An antibody Fv against a Mycoplasma helix-turn-helix protein

An arginine held between antibody aspartates marks one edge of an otherwise largely acidic site on the target, a sigma factor-like helix-turn-helix DNA-binding protein from an unclassified Mycoplasma. The sequence used may be one domain of the protein. All structures and binding outcomes here are predictions from modelled complexes, and none is measured.

Target sequence: MKKNPLNEREKWLVYYDRYEHFLTQAQKQTFHLYYLEDLTLQEVADVLATTRQAVSDTLKKARQKLSSVAAKLRG

Starting Fv: VH: QVQLVQSGAEVKKPGSSVKVSCKASGYTFSLNPAHWVRQAPGQGLEWMGWIIAINGRTQYNEKFKGRVTITADKSTSTAYMELSSLRSEDTAVYYCARFGGRRGYWGQGTTVTVSS VL: DIQMTQSPSSLSASVGDRVTITCKASQNVDSDLAWYQQKPGKAPKSLISSATSLDSGVPSRFSGSGSGTDFTLTISSLQPEDFATYFCQQDYSSPTTFGQGTKVEIK

Structure prediction before any mutation:
């Protein structure tokens, strides 16, 4: 049996499906628009009435949190 | 699957207005900007503006700001573009689009012909 | 606004040729660059997103490269069905903007 490794986007979606409850509301909202709704960074910024940089920063924090939780729970 | 279905072709006289509709399906319409882009015969693509239906925010290309109005109806997942004070140079195919980060989707286009 | 400039404006090539189309942004767009194919009388069709990601159902002879300001669409072996106009689009900064298009004529 052969499994393809998850690409980076798929990894984040798997982590989000499992661990989103550890994210702040702002982090969930931003992550959802970018990864689930598949908006560009600028489009997310437009929806949230903020800047591209603020969106990028929030996504970085969300991904860091998901990675940290995933590492701890895998042991 | 994502679909954008536009209203039919229009023939208009100079000075009048046209309103084109774009019904979306297969994605969360209210959260995704709905864009309008036109293309005159033999020319490139010209962005006109967008609307975000959940909050009603719009941005317009300054070239059209005084003449274009973009609206949306969340309950029917339909975006509208109205262009007023039509001129012969407004003869073009008008597209609605959802661009997104991984794939852009376009309506089939609506031909608007402005002639006397 | 970010200006997108394509080269060449048009080209003629034979079936089997490698075709290269470039797109230059007036300022950094990271990898927020898409390529579209448009045939006469049809809406643009998505080919490549995020500068390099081939869209589903697009033949593997199409590829994209670049980041920042300089981007390239390559057709490794031109086929008769590739007669079309090709557009790049940046969505890094609002408003989104398009290249002027490159018309590819076969023979």
């Amino acid at each position: 049996m052969k499994k393809n490794p998850l690409n980076e986007r798929e990894k984040w979606l798997v982590y989000y499906d499992r661990y989103e409850h550890f994210l702040t509301q702002a982090q969930k909202q931003t992550f959802h628009l970018y990864y689930l709704e598949d908006l560009t960074l600028q489009e997310v910024a437009d929806v949230l009435a903020t800047t591209r940089q603020a969106v990028s920063d929030t996504l970085k924090k969300a991904r860091q949190k998901l990675s940290s939780v995933a590492a701890k729970l895998r042991g | 699957q994502v679909q954008l279905v536009q209203s039919g072709a229009e023939v208009k006289k100079p000075g009048s207005s046209v309103k084109v509709s774009c019904k979306a399906s297969g994605y969360t319409f209210s959260l995704n900007p709905a864009h309008w882009v036109r293309q005159a015969p033999g020319q490139g693509l010209e962005w006109m503006g967008w609307i975000i239906a959940i909050n009603g925010r719009t941005q317009y290309n300054e070239k059209f700001k005084g003449r274009v109005t973009i609206t949306a109806d969340k309950s029917t997942s339909t975006a509208y573009m109205e262009l007023s004070s039509l001129r012969s140079e407004d003869t073009a195919v008008y597209y609605c689009a959802r661009f997104g980060g991984r794939r852009g989707y376009w309506g089939q286009g609506t031909t608007v012909t402005v002639s006397s | 606004d970010i200006q997108m400039t394509q080269s060449p404006s048009s080209l003629s090539a034979s079936v089997g040729d490698r075709v290269t189309i470039t797109c230059k942004a007036s300022q950094n767009v990271d990898s927020d660059l898409a390529w579209y194919q448009q045939k006469p009388g049809k809406a643009p069709k998505s080919l490549i997103s995020s500068a390099t990601s081939l869209d589903s159902g697009v033949p593997s002879r199409f590829s994209g490269s670049g980041s920042g300001t300089d981007f390239t669409l390559t057709i490794s072996s031109l086929q008769p069905e590739d007669f079309a106009t090709y557009f790049c689009q940046q969505d890094y900064s609002s408003p989104t903007t398009f290249g002027q298009g490159t018309k590819v004529e076969i023979k």

Numbering runs sequentially along each chain and follows no antibody scheme. Antibody residues are marked heavy-chain or light-chain, and all others belong to the target. In the starting model, the heavy-chain loops cover the stretch from L33 to A49, which includes the acidic E37, D38, E43 and D46. The light-chain loops meet T40, Q42 and the arginine, R52. Each step edits the template, meaning the best design so far, and is compared with it.

Step 1. Carrying light-chain D32Y and Y92T, the complex is predicted to be far less stable than the template. Light-chain D32, in CDR-L1, forms a salt bridge with R52, while light-chain Y92, in CDR-L3, lies against that arginine and hydrogen-bonds to it through the backbone. The edited Fv cannot be placed confidently on the target. Disturbing both partners of R52 at once may be the cause, but their effects cannot be separated. Neither edit is kept.

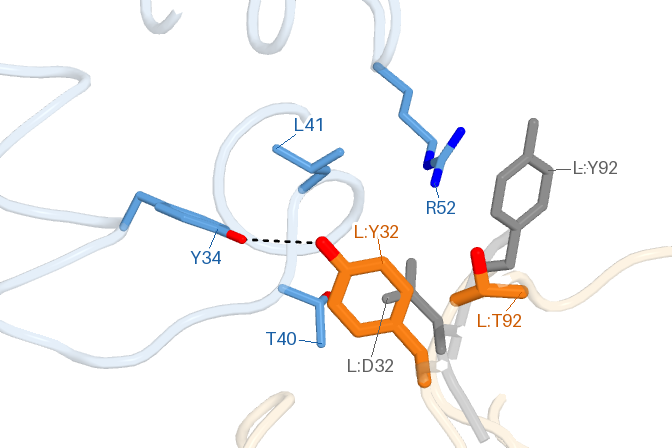
Light-chain D32Y and Y92T near Y34, T40, L41 and R52, with old side chains in gray, new ones in orange and target residues in blue. In every panel, a dashed line is a polar contact in that particular model; only those that persist from model to model count as bonds in the text.

Step 2. The predicted change in binding for light-chain D91L is a large increase. The CDR-L3 aspartate hydrogen-bonds to T40 and rests against it, but also sits close to the like charge of E43. Leucine gives up that hydrogen bond and retains the packing. Relief of the repulsion with E43 is the likely source of the gain, and the edit enters the template.

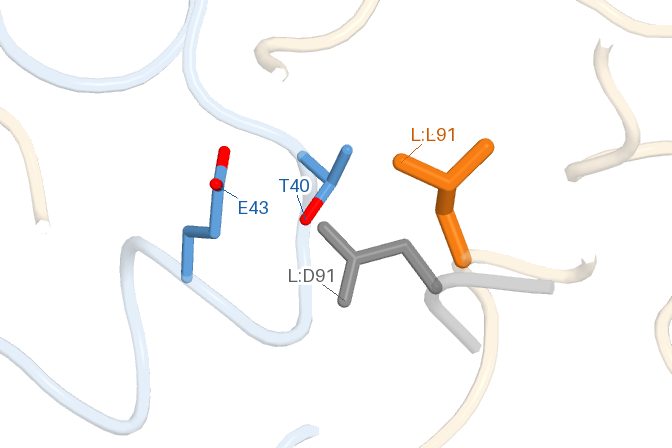
Light-chain D91L beside T40 and E43.

Step 3. For binding to the target, heavy-chain F99D is predicted to be very harmful. The CDR-H3 phenylalanine only grazes E43, and with aspartate there the model finds no reliable binding arrangement. A carboxylate would probably repel E43, and the lost ring may also have supported the loop. The phenylalanine stays.

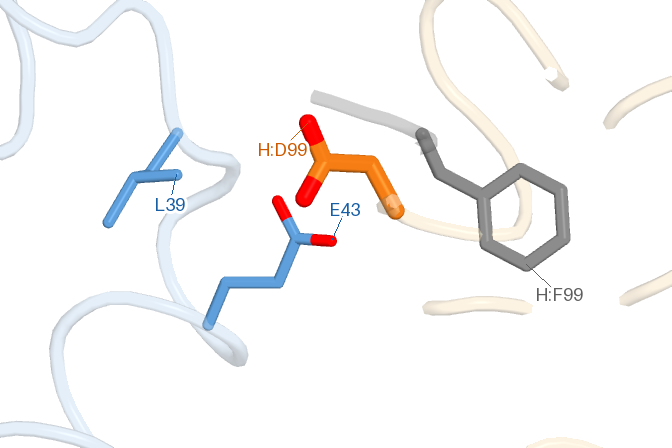
Heavy-chain F99D with L39 and E43.

Step 4. With heavy-chain G100L, the modelled complex appears much less stable than the template. This CDR-H3 glycine donates a backbone hydrogen bond to E43, whereas the leucine variant yields no dependable placement. The loop plausibly runs too close to the target to admit a side chain, or needs a backbone shape that glycine adopts most easily. The edit is discarded.

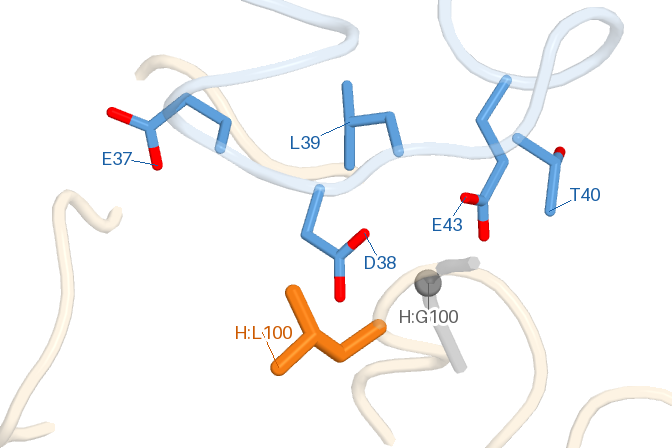
Heavy-chain G100L among E37, D38, L39, T40 and E43.

Step 5. For heavy-chain N32R and H35Y together, the computed change in binding is an increase. Both lie in CDR-H1. The asparagine hydrogen-bonds to E37 and leans on L39; the arginine keeps the L39 contact and bonds to the E37 backbone. Tyrosine preserves the histidine's hydrogen bond to E43. Meanwhile, heavy-chain L31 loses its packing on L33 and E37, and heavy-chain R98 its bond to the E37 backbone. Added positive charge should suit this acidic surface, although neither edit can be credited alone. Both are carried forward.

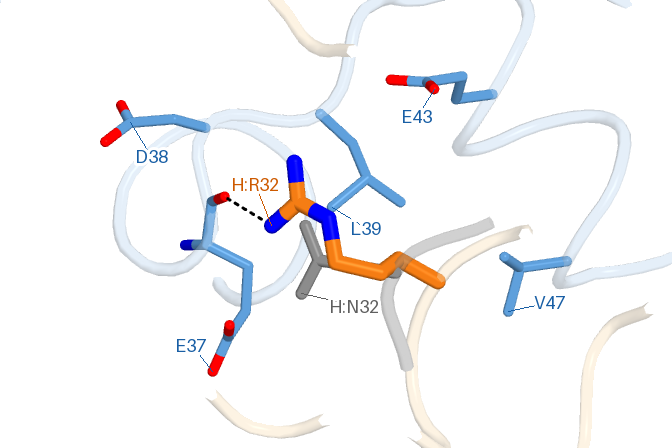
Heavy-chain N32R with E37, D38, L39, E43 and V47.

Step 6. For target binding, light-chain L91W is expected to be strongly detrimental. In the current template the leucine only brushes T40 and Q42, and tryptophan does no more. Heavy-chain Y35 loses its hydrogen bond to E43, and light-chain S94 its contact with Q42. Heavy-chain L31 regains its packing and heavy-chain R32 bonds to the D38 backbone, but these do not compensate. The bulky indole may displace its neighbours, so leucine is retained.

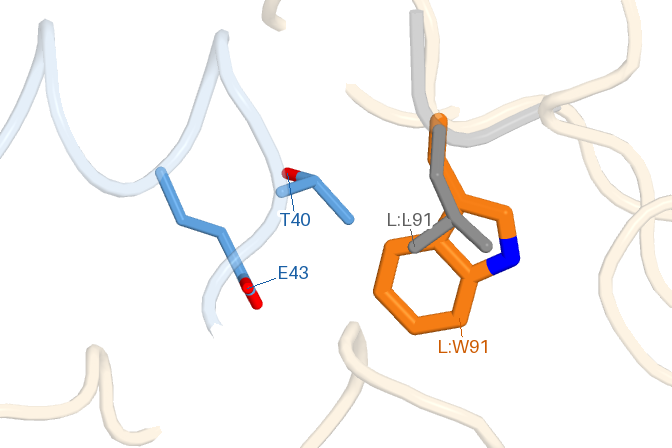
Light-chain L91W beside T40 and E43.

Step 7. Carrying light-chain L91K, the complex is modelled as about as stable as the template. Lysine, like leucine, makes only marginal contact with T40 and Q42, and heavy-chain G100 recovers its backbone hydrogen bond to E43. No salt bridge forms between the lysine and E43. This suggests that the position benefits more from shedding negative charge than from being hydrophobic or positive. The template is unchanged.

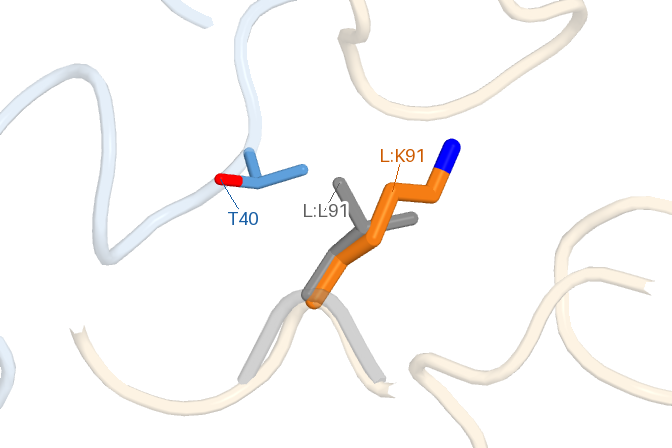
Light-chain L91K next to T40.

Step 8. The predicted effect of light-chain D30S with L91F is a decrease in binding. Serine gives up the CDR-L1 aspartate's salt bridge to R52 and finds no lasting contact, while phenylalanine settles against T40. Heavy-chain R32, Y35 and R102 pick up contacts, but heavy-chain R102 loses its salt bridge to D38 and heavy-chain R57 leaves A49. Either the lost charge pairing or the larger ring could be responsible. Both edits are dropped.

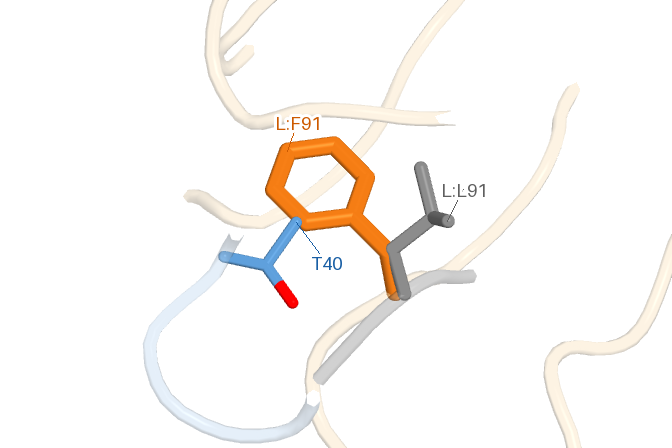
Light-chain L91F next to T40.

Step 9. For binding to the target, heavy-chain G101Q is predicted to be beneficial. The CDR-H3 glycine offers only a backbone-to-backbone hydrogen bond with D38. Glutamine keeps it, lies against Y34, D38 and L39, and adds hydrogen bonds to the backbones of Y34 and L39. Unlike the preceding glycine, this one evidently has room beside it, where a long, neutral amide can satisfy exposed main-chain groups. The edit joins the template.

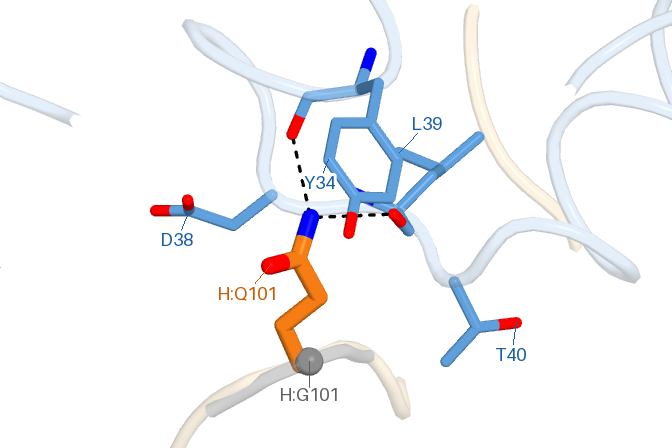
Heavy-chain G101Q with Y34, D38, L39 and T40.

Step 10. With heavy-chain L31I, the complex appears as stable as the template in the model. The CDR-H1 leucine skims L33, E37, L39 and V47, and isoleucine sits more firmly on L33 and E37. The closer contact brings no evident gain, perhaps because the position is peripheral. Leucine remains.

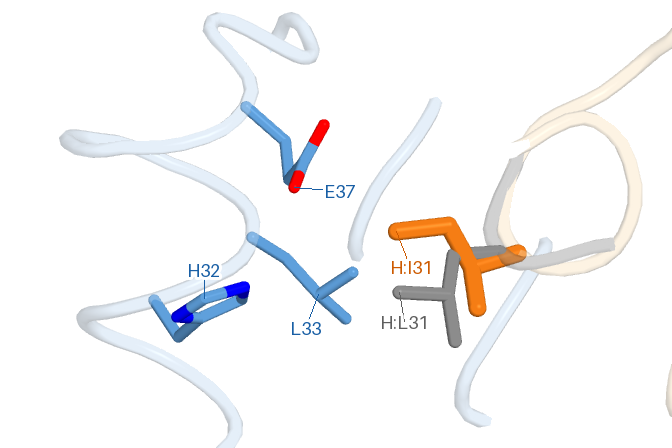
Heavy-chain L31I near target H32, L33 and E37.

Step 11. For heavy-chain Y35Q and F99Y, the computed change in binding is a decrease. Glutamine stays near E43 but fails to reproduce the tyrosine's hydrogen bond, and the new CDR-H3 tyrosine touches E43 as lightly as phenylalanine does. Heavy-chain R102 gains a backbone bond to D38, while heavy-chain R32 loses a salt bridge that it makes with E37 in this template. Weaker engagement of these glutamates may explain the result, though it cannot be assigned to either edit. Neither is kept.

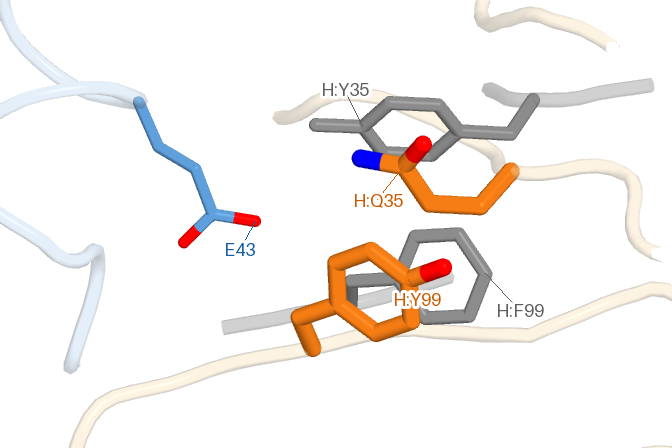
Heavy-chain Y35Q and F99Y around E43.

Step 12. For target binding, heavy-chain G100R with light-chain L91V is predicted to be very harmful. In the template, the glycine lies just within reach of D38, T40 and E43, and the leucine makes a backbone hydrogen bond to T40. The variant has no credible docked arrangement. Together with step 4, this suggests that heavy-chain position 100 has no room even for a side chain of complementary charge, although the valine may contribute. The template stands.

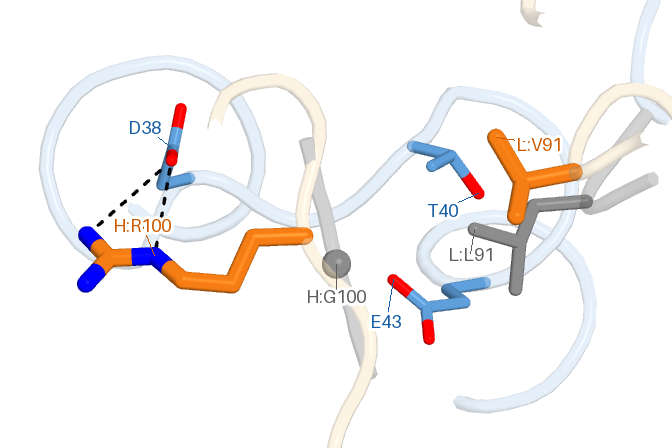
Heavy-chain G100R and light-chain L91V with D38, T40 and E43.

Step 13. Carrying light-chain D32F, the complex is predicted to match the template in stability. The aspartate's salt bridge with R52 is exchanged for packing of the ring against T40 and L41. The new nonpolar contact seems to offset the lost ion pair, so an aromatic residue here is unlikely by itself to explain step 1. The edit is not adopted.

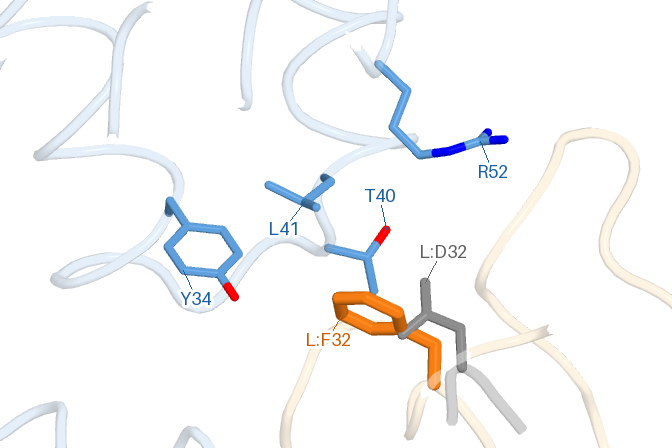
Light-chain D32F among Y34, T40, L41 and R52.

Step 14. The modelled change in binding for heavy-chain R32H and R102Y is negligible. Histidine replaces the arginine's salt bridge and backbone bond to E37 with a hydrogen bond and packing, and still touches L39. In CDR-H3, tyrosine stays against D38, losing the salt bridge but also the unfavourable proximity of positive charge to R9. Heavy-chain T28 bonds to E37, and heavy-chain L31 settles on L33 and E37. These exchanges appear to balance, and the template keeps both arginines.

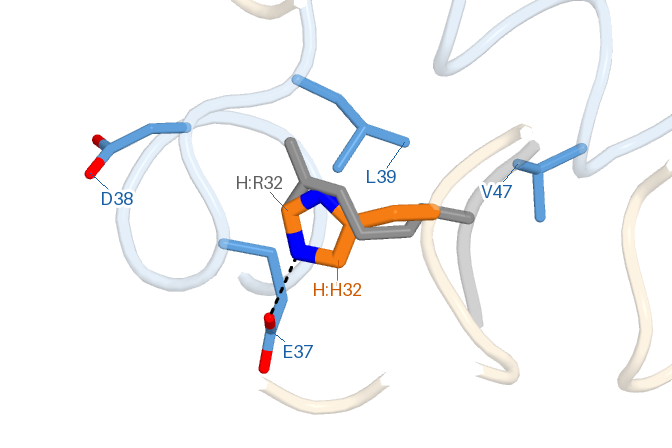
Heavy-chain R32H with E37, D38, L39 and V47.

Step 15. For binding to the target, heavy-chain R102N is predicted to be inconsequential. Asparagine hydrogen-bonds to D38 in place of the arginine's salt bridge and packing. Because the arginine is drawn to D38 but repelled by R9, its charge probably offers little net advantage. The template is unchanged.

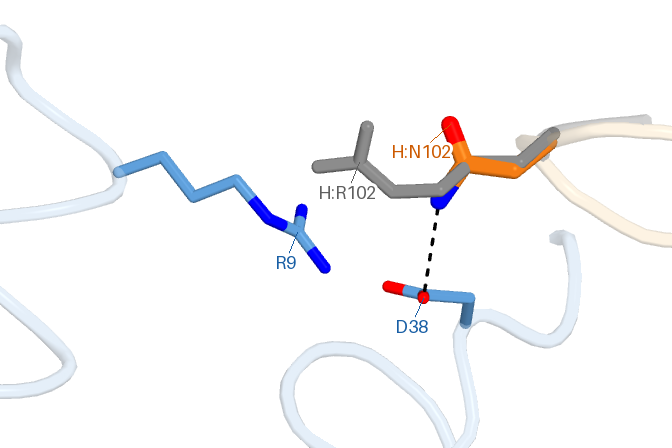
Heavy-chain R102N with R9 and D38.

Step 16. With heavy-chain F99L and light-chain Y92S, the complex is computed to be less stable than the template. Leucine, like phenylalanine, scarcely reaches E43, while heavy-chain Y35 packs more closely on that glutamate. Serine keeps the backbone bond to R52 and adds a side-chain hydrogen bond, but loses the tyrosine's packing. The new bond may be a poor substitute for a ring against the arginine, or the smaller leucine may support CDR-H3 less well. Neither edit is kept.

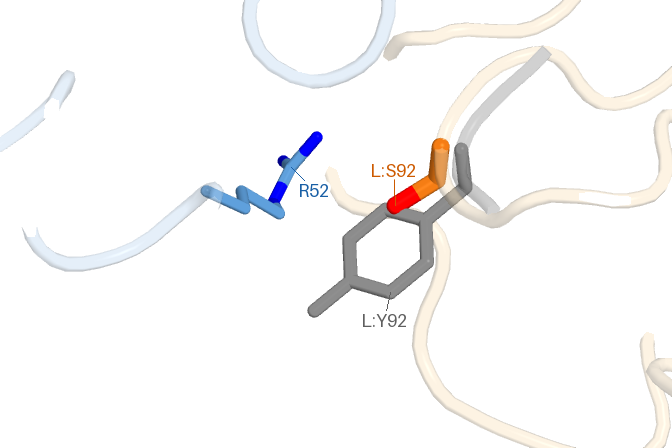
Light-chain Y92S beside R52.

The best design is the template from step 9, which carries light-chain D91L and heavy-chain N32R, H35Y and G101Q. It is predicted to bind far better than the starting Fv, and its interface is modelled with confidence.

Final Fv: VH: QVQLVQSGAEVKKPGSSVKVSCKASGYTFSLRPAYWVRQAPGQGLEWMGWIIAINGRTQYNEKFKGRVTITADKSTSTAYMELSSLRSEDTAVYYCARFGQRRGYWGQGTTVTVSS VL: DIQMTQSPSSLSASVGDRVTITCKASQNVDSDLAWYQQKPGKAPKSLISSATSLDSGVPSRFSGSGSGTDFTLTISSLQPEDFATYFCQQLYSSPTTFGQGTKVEIK

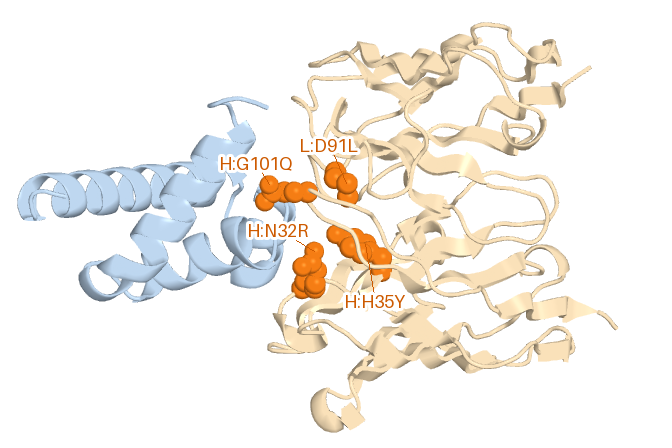
The final complex, with the target in pale blue, the Fv in pale orange and side chains that differ from the start as orange spheres.

Against this target, the predictions favor neutral or positive partners for the acidic stretch from E37 to E43. They favor glutamine at heavy-chain 101 to reach the Y34 and L39 backbones, and hydrogen-bonding residues at heavy-chain 32 and 35 for E37 and E43, with arginine and tyrosine succeeding as a pair. Light-chain 91 suits a non-acidic side chain of moderate bulk, such as leucine or lysine. Heavy-chain W50, I52, N55 and R57 cover D46, V47 and A49 in the final model, but remain untested.

At R52, the predictions favor keeping light-chain D30 and Y92, although each is changed only alongside another edit. Light-chain 32 accepts aspartate or phenylalanine, and heavy-chain 31 and 102 also tolerate substitution. The changes to avoid are an acid near E43 at light-chain 91 or heavy-chain 99, tryptophan at light-chain 91, and a large side chain in place of heavy-chain G100. Heavy-chain F99 is best left alone, since every design that alters it is predicted to bind less well.